Designing a nanobody against an Mce-associated membrane protein

The surface this nanobody covers is mostly a set of strands, with some neighbouring loops, on an Mce-associated membrane protein from Thermomonosporaceae. It mixes aromatic, aliphatic and charged side chains.

The target sequence is: MRARLVRTSPPRSTRAPAAAIALALCAVAGCGSSGSSSSGELAPSGTFDGGDAAASPAADAPSTIPTAQLFETVLKRYREYQAAYKKAYEKNDPSELDAVAMDPLLTKITKDIEATKARGEVWRFTTTLNPRVYARSEDSTKIYIVDCVRTLVGYRYSAETGERLDGGSGGAHLFRTTLQYDSGVWKAAVSVRDKQC

The starting nanobody is: QVQLVETGGGSVQAGDSLTLSCAASERIESIFGMGWYRQVPGKEREPVAALKPIDDRTNYADSVEGRFTISRDNAKNTMYLRMSSLKPEDTAVYYCAAPSFEDSDDTYKYWGQGTQVTVSS

Predicted complex (target, then binder):
């Protein structure tokens, strides 16, 4: 979890790979597997079905997609990543992350979830997202997103006893996340926590 | 992977102006910042100026504030350092540097090879 737990000494999150813990948000639905069938009726004349971010239609180069549609699609995929991220930590189950994330981020998160599970712990957290596109690569295959993520609450529990071990309000931090086009879909490839915002 | 190339160095007289350029192989926004450092022989490299593209915030070393201006041209992927009222103390090798959008710390990891600025009395 990227949000720092304010009450406790910073030892583990600060020294261990706690930096890998990013926060998710929105009630996820429609991850990857659904809905893309809603083609057609012009989402406001768009000829692309960019409204449904799973399985982006751009098997073609992203540089051929109108900017507004491209950014809308990528921001939707970013929110799907955040929702899947939250679910994975809450269930200690990274098995669905490869639909929304890729290496190096995918391996980093998977390892952190497995380590959390091995300690007999589980995370539950609630955040508010406010993402915007910051920049894109020249060929538009990477979209760089900044998000001042506010952690409303985050708690760590014993998976064995249900005892709350740590937690509280986490503040707000700027996250820098790279969405990368990979084999016809957009996935989160890198995410880093920056300063408070 | 990011490559930075400085140009514009040279020899000038005290009081003159000089503009350095730093061309980047990637868009400046995707680098998440750029800055200038300088090194006098026998001394450690020191920061001169920095620019954050997210809000165009600039920072300057006290010794150059009011005399130097950092700026950028997004169409050319280029950052500039306009140096005015140059002093002999500004003689140094000047380096441009950039962090990565994807790095987890604020340290500059990509560096140019440097360009010499010499200011004669």
């Amino acid at each position: 979890m990227r949000a720092r737990l304010v009450r406790t000494s910073p030892p583990r999150s600060t020294r261990a790979p706690a930096a890998a813990i990013a926060l998710a948000l929105c009630a996820v639905a429609g991850c990857g597997s659904s809905g893309s069938s809603s083609s057609g009726e012009l989402a406001p004349s768009g000829t692309f079905d960019g409204g449904d971010a799973a399985a982006s239609p751009a098997a073609d180069a992203p540089s051929t997609i109108p900017t507004a549609q491209l950014f809308e699609t990528v921001l939707k995929r970013y929110r799907e990543y955040q929702a899947a991220y939250k679910k994975a930590y809450e269930k200690n189950d990274p098995s669905e992350l490869d639909a929304v994330a890729m290496d190096p981020l995918l391996t980093k998160i998977t390892k952190d979830i497995e380590a959390t599970k091995a300690r007999g712990e589980v995370w539950r957290f609630t955040t508010t997202l406010n993402p915007r596109v910051y920049a894109r690569s020249e060929d538009s295959t990477k979209i760089y997103i900044v998000d001042c993520v506010r952690t409303l609450v985050g708690y760590r529990y014993s998976a064995e006893t249900g005892e709350r071990l740590d937690g509280g309000s986490g503040g707000a931090h700027l996250f820098r996340t790279t969405l990368q086009y990979d084999s016809g879909v957009w996935k989160a490839a890198v995410s880093v926590r920056d300063k408070q915002c | 992977q990011v490559q930075l190339v400085e140009t514009g160095g040279g020899s000038v007289q005290a009081g003159d102006s000089l503009t350095l350029s730093c061309a980047a192989s990637e868009r400046i926004e995707s680098i998440f910042g750029m800055g200038w450092y300088r090194q006098v022989p026998g001394k450690e490299r020191e920061p001169v100026a920095a620019l954050k593209p997210i809000d165009d915030r600039t920072n300057y070393a006290d010794s150059v504030e009011g005399r130097f201006t950092i700026s950028r041209d997004n169409a050319k992927n280029t950052m500039y350092l306009r140096m005015s009222s140059l002093k002999p103390e500004d003689t140094a090798v000047y380096y441009c540097a950039a962090p990565s959008f994807e790095d987890s710390d604020d340290t500059y990891k990509y560096w140019g090879q440097g360009t010499q600025v010499t200011v004669s009395s």

All structures and binding outcomes here come from computer prediction, and none is measured. Numbering runs sequentially along each chain, without an antibody scheme. Substitutions are always in the binder, and each variant is built on and compared with the current lead, initially the starting design.

1. The binder's F101, in CDR3, rests against target residues Y134, Y144, V146, R176 and T177, with a backbone hydrogen bond to R176. What's the likely effect of F101N? Likely a large loss in binding. The variant finds no reliable placement, probably because a small polar amide cannot cover this largely hydrophobic patch.

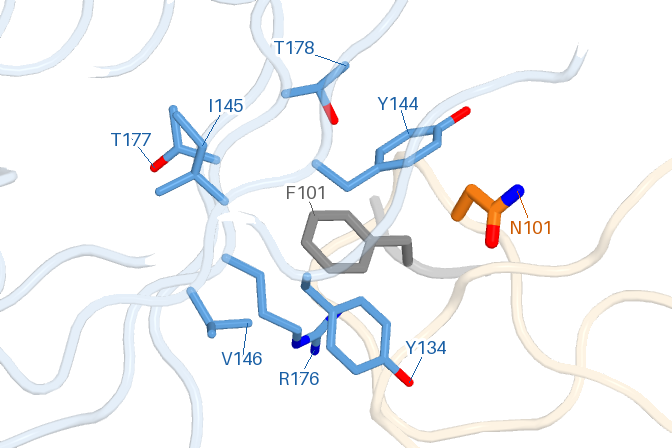
F101N near target Y134, Y144 and R176, with the old side chain gray, the new one orange and target residues blue. Here and below, any dashes link polar atoms that lie close in one sampled model; the text follows the consensus of the predictions, so the two can differ.

2. In CDR3, E102 hydrogen-bonds to target T178 and touches V190, while the backbone of D103 bonds to R176. Does the E102L, D103N variant gain or lose affinity? It is predicted to lose a great deal. No dependable complex emerges. Removing negative charge beside target arginine and lysine side chains may be responsible, though neither substitution is tested alone.

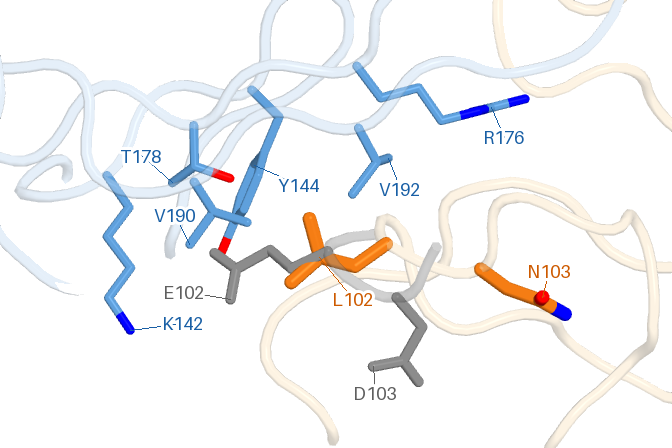
E102L and D103N near target K142, R176 and T178.

3. F101L puts an aliphatic side chain where the ring meets target Y134, Y144 and V146. Should we expect this variant to keep, gain or lose binding? It is likely to lose heavily. Its position on the target is uncertain, suggesting that hydrophobicity cannot replace a broad, flat ring.

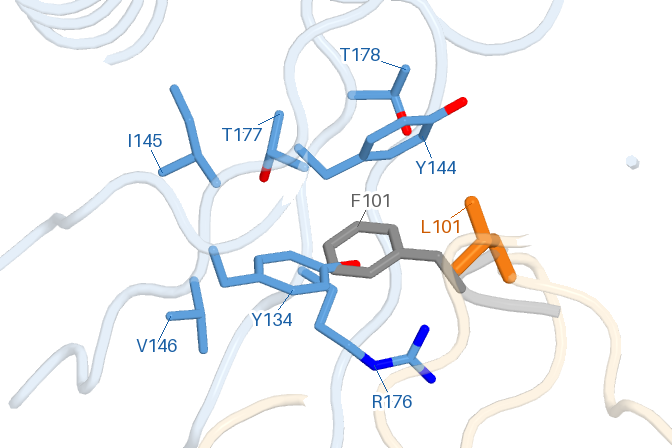
F101L near target Y134, Y144 and V146.

4. P53, in CDR2, only grazes target Y134, and T107, in CDR3, has no lasting contact. Is the P53L, T107E variant predicted to strengthen or weaken binding? It is predicted to strengthen it, and becomes the current lead. The binder shifts, bringing its K52 near the like-charged target R176. L53 still grazes Y134 and E107 has no steady partner, so the contacts leave the gain unexplained.

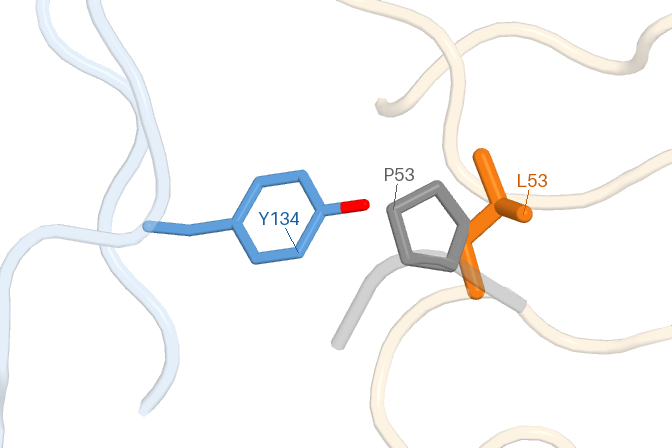
P53L near target Y134.

5. F32, in CDR1, lies against target Y134, L174 and R176, beside the patch under F101. What's the likely effect of F32L with F101L? Likely a severe loss in binding. No convincing arrangement is found. F101L was already damaging alone, so this says little about F32L.

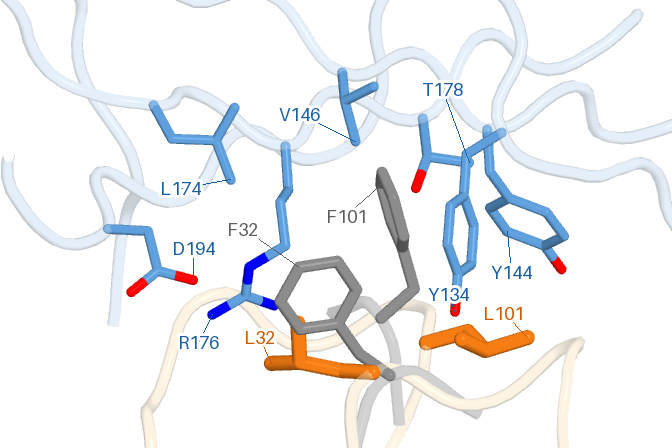
F32L and F101L near target Y134, L174 and R176.

6. S104, in CDR3, brushes target V192. Does the S104N variant gain or lose affinity against the current lead? Neither: predicted affinity is about the same, and the lead stays. The binder shifts and its K52 leaves target R176, but N104 still only brushes V192, suggesting a peripheral position.

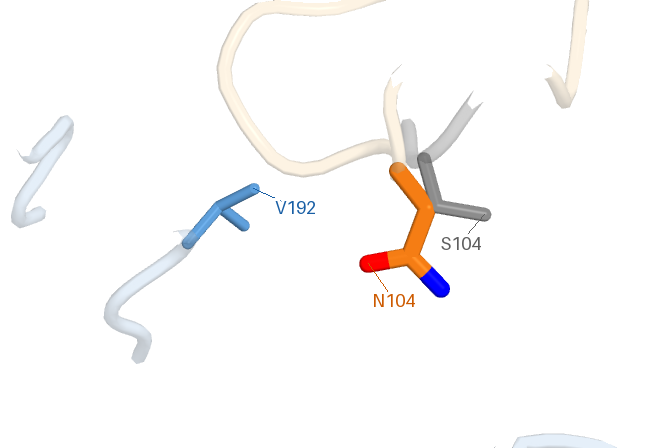
S104N near target V192.

7. P99, early in CDR3, has no stable contact with the target. Would you expect P99L to keep, gain or lose binding? It is likely to gain, and this variant becomes the current lead. L99 makes no steady contact either, while the binder's K52 loses both its unfavorable approach to target R176 and a salt bridge with D194. Removing proline may let the loop settle better, but the contacts do not establish a cause.

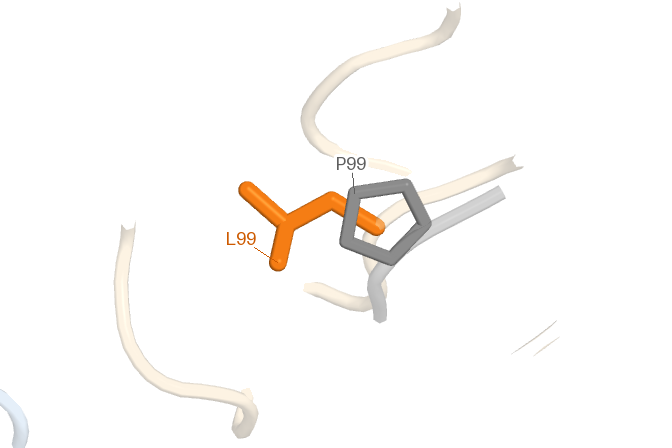
P99L, with no target residue close enough to draw.

8. In CDR1, I31 makes a backbone hydrogen bond to target Y134, and F32 rests on Y134 and R176. Is the I31L, F32W variant predicted to strengthen or weaken binding? It is predicted to strengthen it, and both substitutions are carried forward. L31 keeps the backbone bond. W32 also reaches V146 and L174 and hydrogen-bonds to D194, while a shift takes the binder's D105 away from that like-charged aspartate. The larger ring and its NH donor plausibly help, though their effect cannot be separated from I31L.

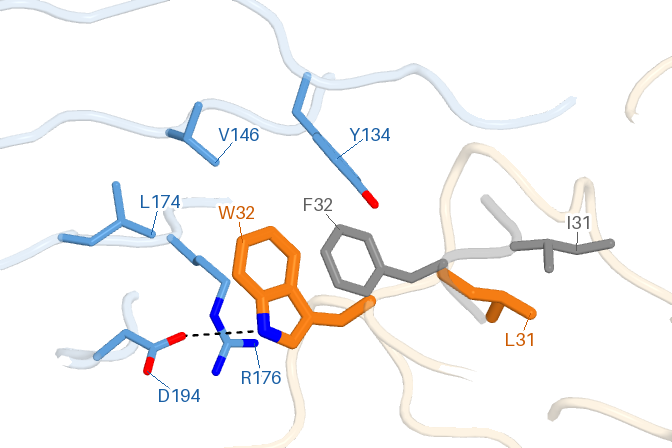
I31L and F32W near target Y134, V146, L174 and D194.

9. F101 covers its patch, which now includes target I145, and both it and D103 bond to R176 through the backbone. What's the likely effect of F101R with D103P? Likely a large loss in binding. The complex cannot be modelled reliably. Arginine would bring positive charge beside R176, and proline lacks a backbone NH, so either could be responsible.

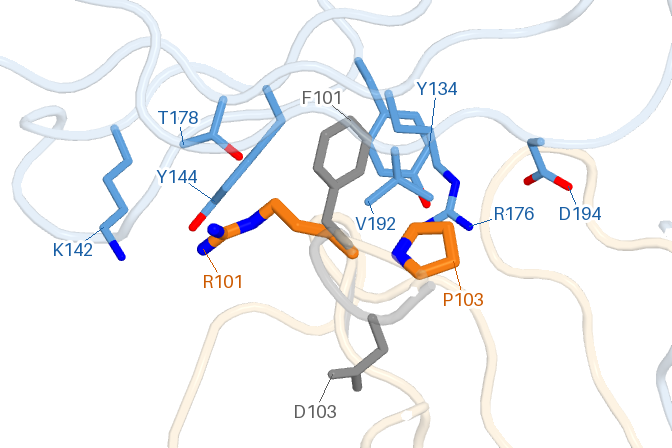
F101R and D103P near target Y134, Y144 and R176.

10. S30, in CDR1, sits against target Y144. Does the S30V variant gain or lose affinity? Neither: affinity is predicted to be conserved, and the lead is unchanged. V30 also meets Y144, so the serine hydroxyl seems dispensable. The binder shifts, and its E102 gives up a salt bridge with target K142 at no evident net cost.

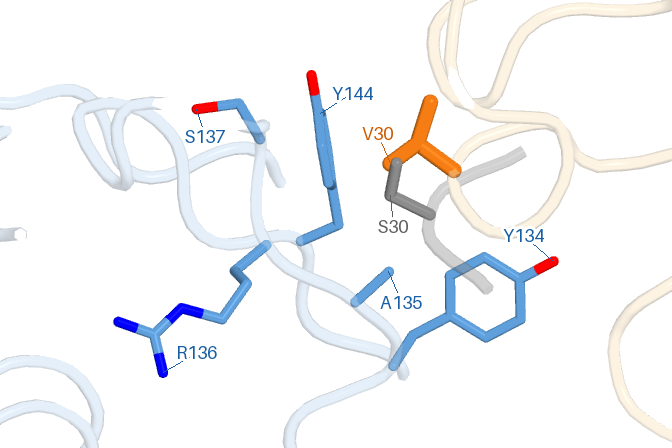
S30V near target Y134, R136 and Y144.

11. S30 contacts target Y144, and in the current lead E107 forms a salt bridge with target R2. Is S30W with E107D expected to keep, gain or lose binding? It is likely to lose binding. W30 still meets Y144 as the binder shifts, but D107 has no steady partner. Aspartate may be too short to reach R2, or tryptophan too bulky for its site.

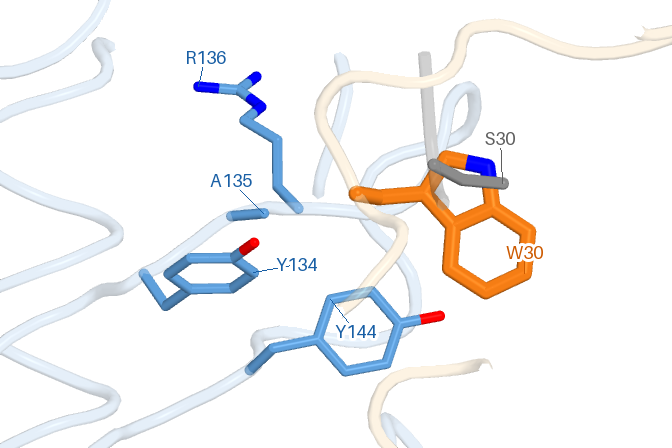
S30W near target Y134, R136 and Y144.

12. F101W enlarges the ring that lies against target Y134, Y144, V146 and R176. Is this variant predicted to strengthen or weaken binding? It is predicted to weaken it greatly. W101 keeps the old contacts and adds a hydrogen bond to T178, and the binder's R57 reaches the target's N-terminus. However, neighbouring E102 loses its K142 salt bridge and its packing against T178. The bigger ring may crowd the loop, so extra contacts need not mean a better fit.

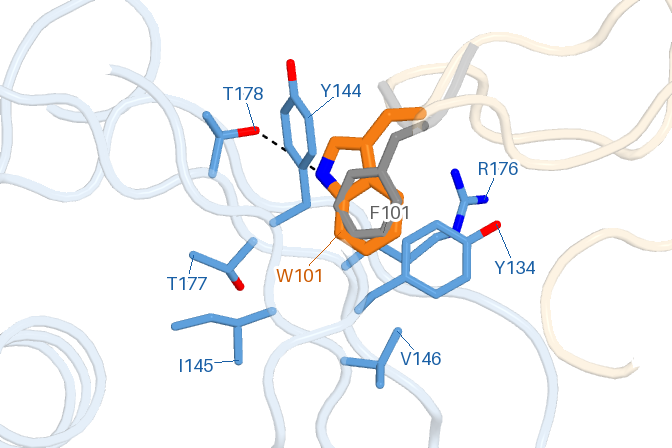
F101W near target Y134, Y144, R176 and T178.

13. F101 fills its usual patch, while E102 engages target K142, T178 and V190. What's the likely effect of F101E with E102I? Likely a steep loss in binding. The binder has no well-defined position. The pair puts charge on a largely hydrophobic surface and removes it from a polar one, and both probably hurt.

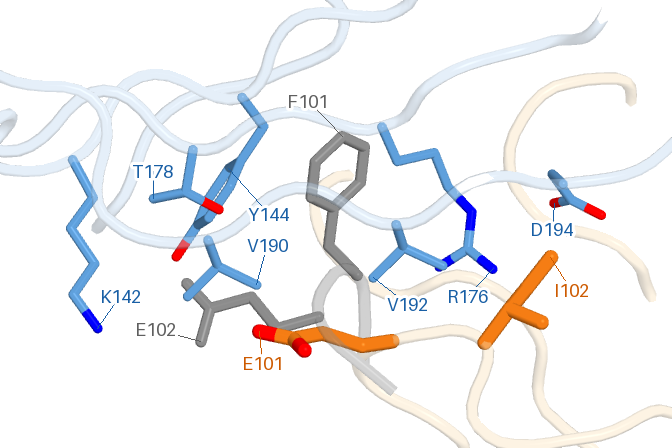
F101E and E102I near target K142, Y144, R176 and T178.

14. W32 spans target Y134, V146, L174 and R176 and bonds to D194, while the backbone of D103 holds R176. Does the W32K, D103G variant gain or lose affinity? Predicted affinity falls sharply. No trustworthy placement results. Lysine gives up the ring's broad surface and glycine may loosen CDR3, but their shares are unknown.

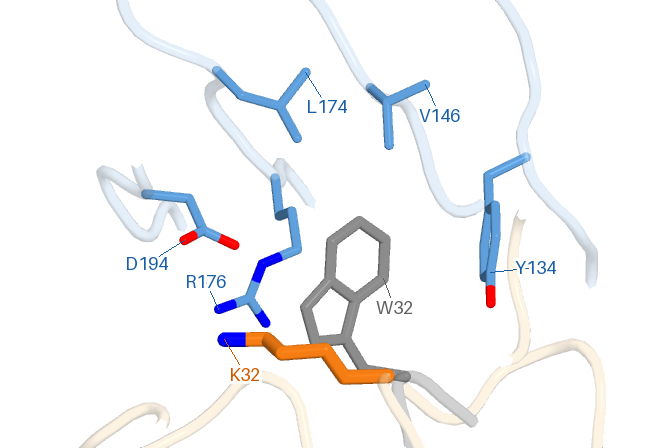
W32K near target Y134, L174, R176 and D194.

15. S30 touches target Y144, and L53 skims Y134. Should S30V with L53I keep, gain or lose binding? It is likely to keep it, and the lead stands. Both new residues retain those contacts, suggesting tolerance of modest changes. The binder's R27 leaves target E138 and its E102 loses the K142 salt bridge, without evident penalty.

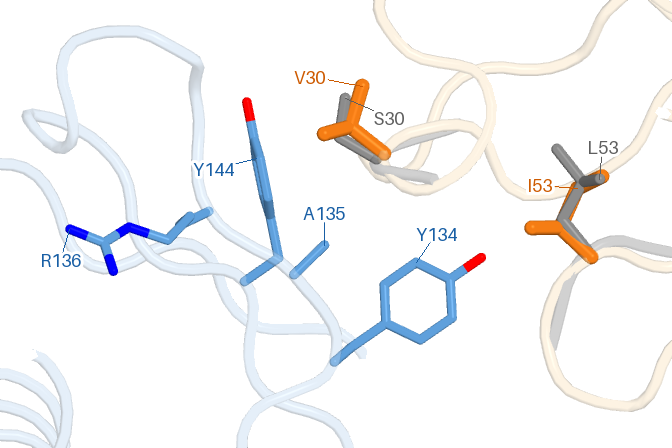
S30V and L53I near target Y134 and Y144.

16. F101 lies against target Y134 and Y144, beside E102 with its bonds to K142 and T178. Is the F101W, E102T variant predicted to strengthen or weaken binding? It is predicted to weaken it substantially. W101 again bonds to T178, but T102 only skims R176, V190 and V192. The binder shifts, its W32 loses the bond to target D194, and its D105 approaches that like charge. Shortening residue 102 apparently does not rescue F101W.

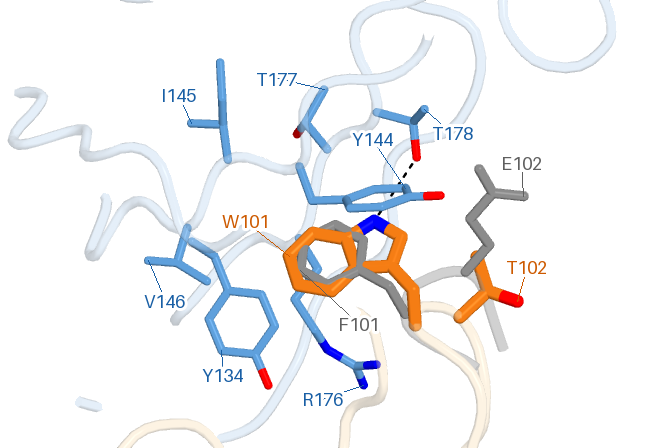
F101W and E102T near target Y144, R176 and T178.

17. L53 lightly touches target Y134, and F101 contacts a patch that includes I145 and T177. What's the likely effect of L53V with F101Y? Likely a large loss in binding. V53 keeps its light touch, and the binder's Y37 meets target V6. Y101 hydrogen-bonds to the backbone of I145 but no longer packs against I145 or T177. The hydroxyl may unseat the ring, although a contribution from L53V cannot be excluded.

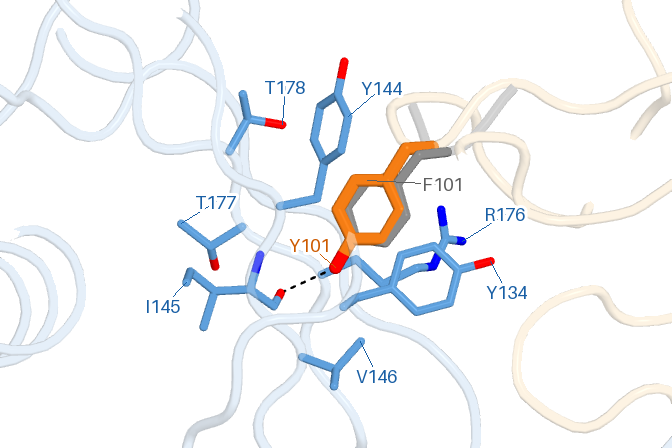
F101Y near target Y134, I145 and T177.

18. L31 bonds to target Y134 through its backbone, and E107 pairs with target R2. Does the L31N, E107G variant gain or lose affinity? It is predicted to lose affinity. The binder sits differently, with N31 against Y144 and G107 just reaching D194. Both earlier bonds are gone, and either loss could matter.

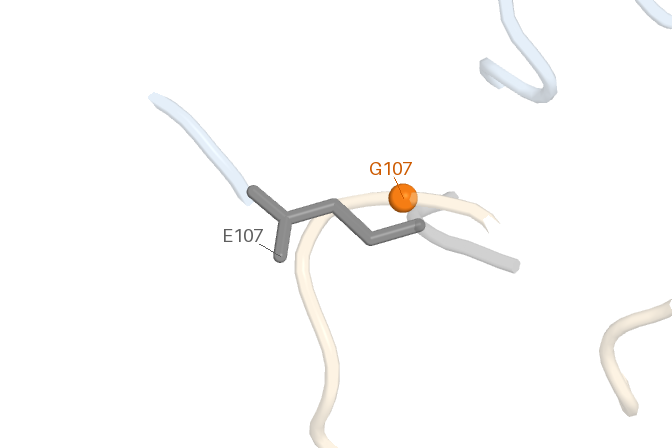
E107G, with no target residue close enough to draw.

The best design is variant 8, which carries I31L, F32W, P53L, P99L and T107E. It is predicted to bind far better than the start, with a confidently modelled interface.

Its sequence is: QVQLVETGGGSVQAGDSLTLSCAASERIESLWGMGWYRQVPGKEREPVAALKLIDDRTNYADSVEGRFTISRDNAKNTMYLRMSSLKPEDTAVYYCAALSFEDSDDEYKYWGQGTQVTVSS

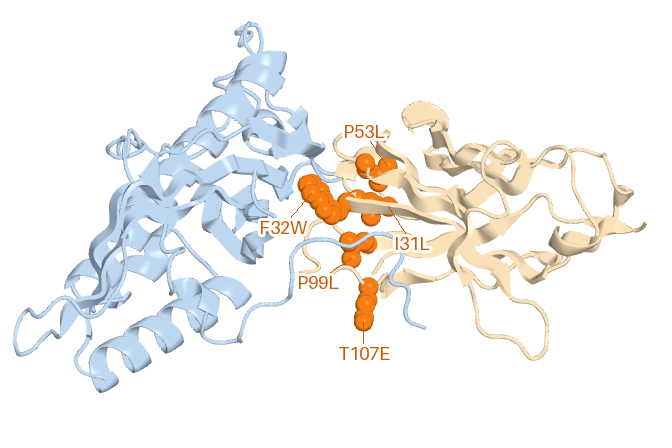
The final complex, with the target pale blue, the binder pale orange and side chains that differ from the start as orange spheres.

The predictions favor aromatic side chains over the target's Y134, V146 and R176. Binder position 101 is the most demanding: keep phenylalanine, since smaller and larger replacements alike sharply reduce predicted binding. At 32 they favor tryptophan, introduced with L31, which can also bond to target D194. They support keeping E102 against target T178, D103 beside R176 and E107 within reach of R2, though these were changed only in combinations.

Leucines at binder positions 53 and 99 accompany predicted gains despite little direct contact, and positions 30 and 104 tolerate modest changes. Avoid removing either aromatic ring, stripping the acidic residues from CDR3, or assuming that an added hydrogen bond makes up for a poorer fit.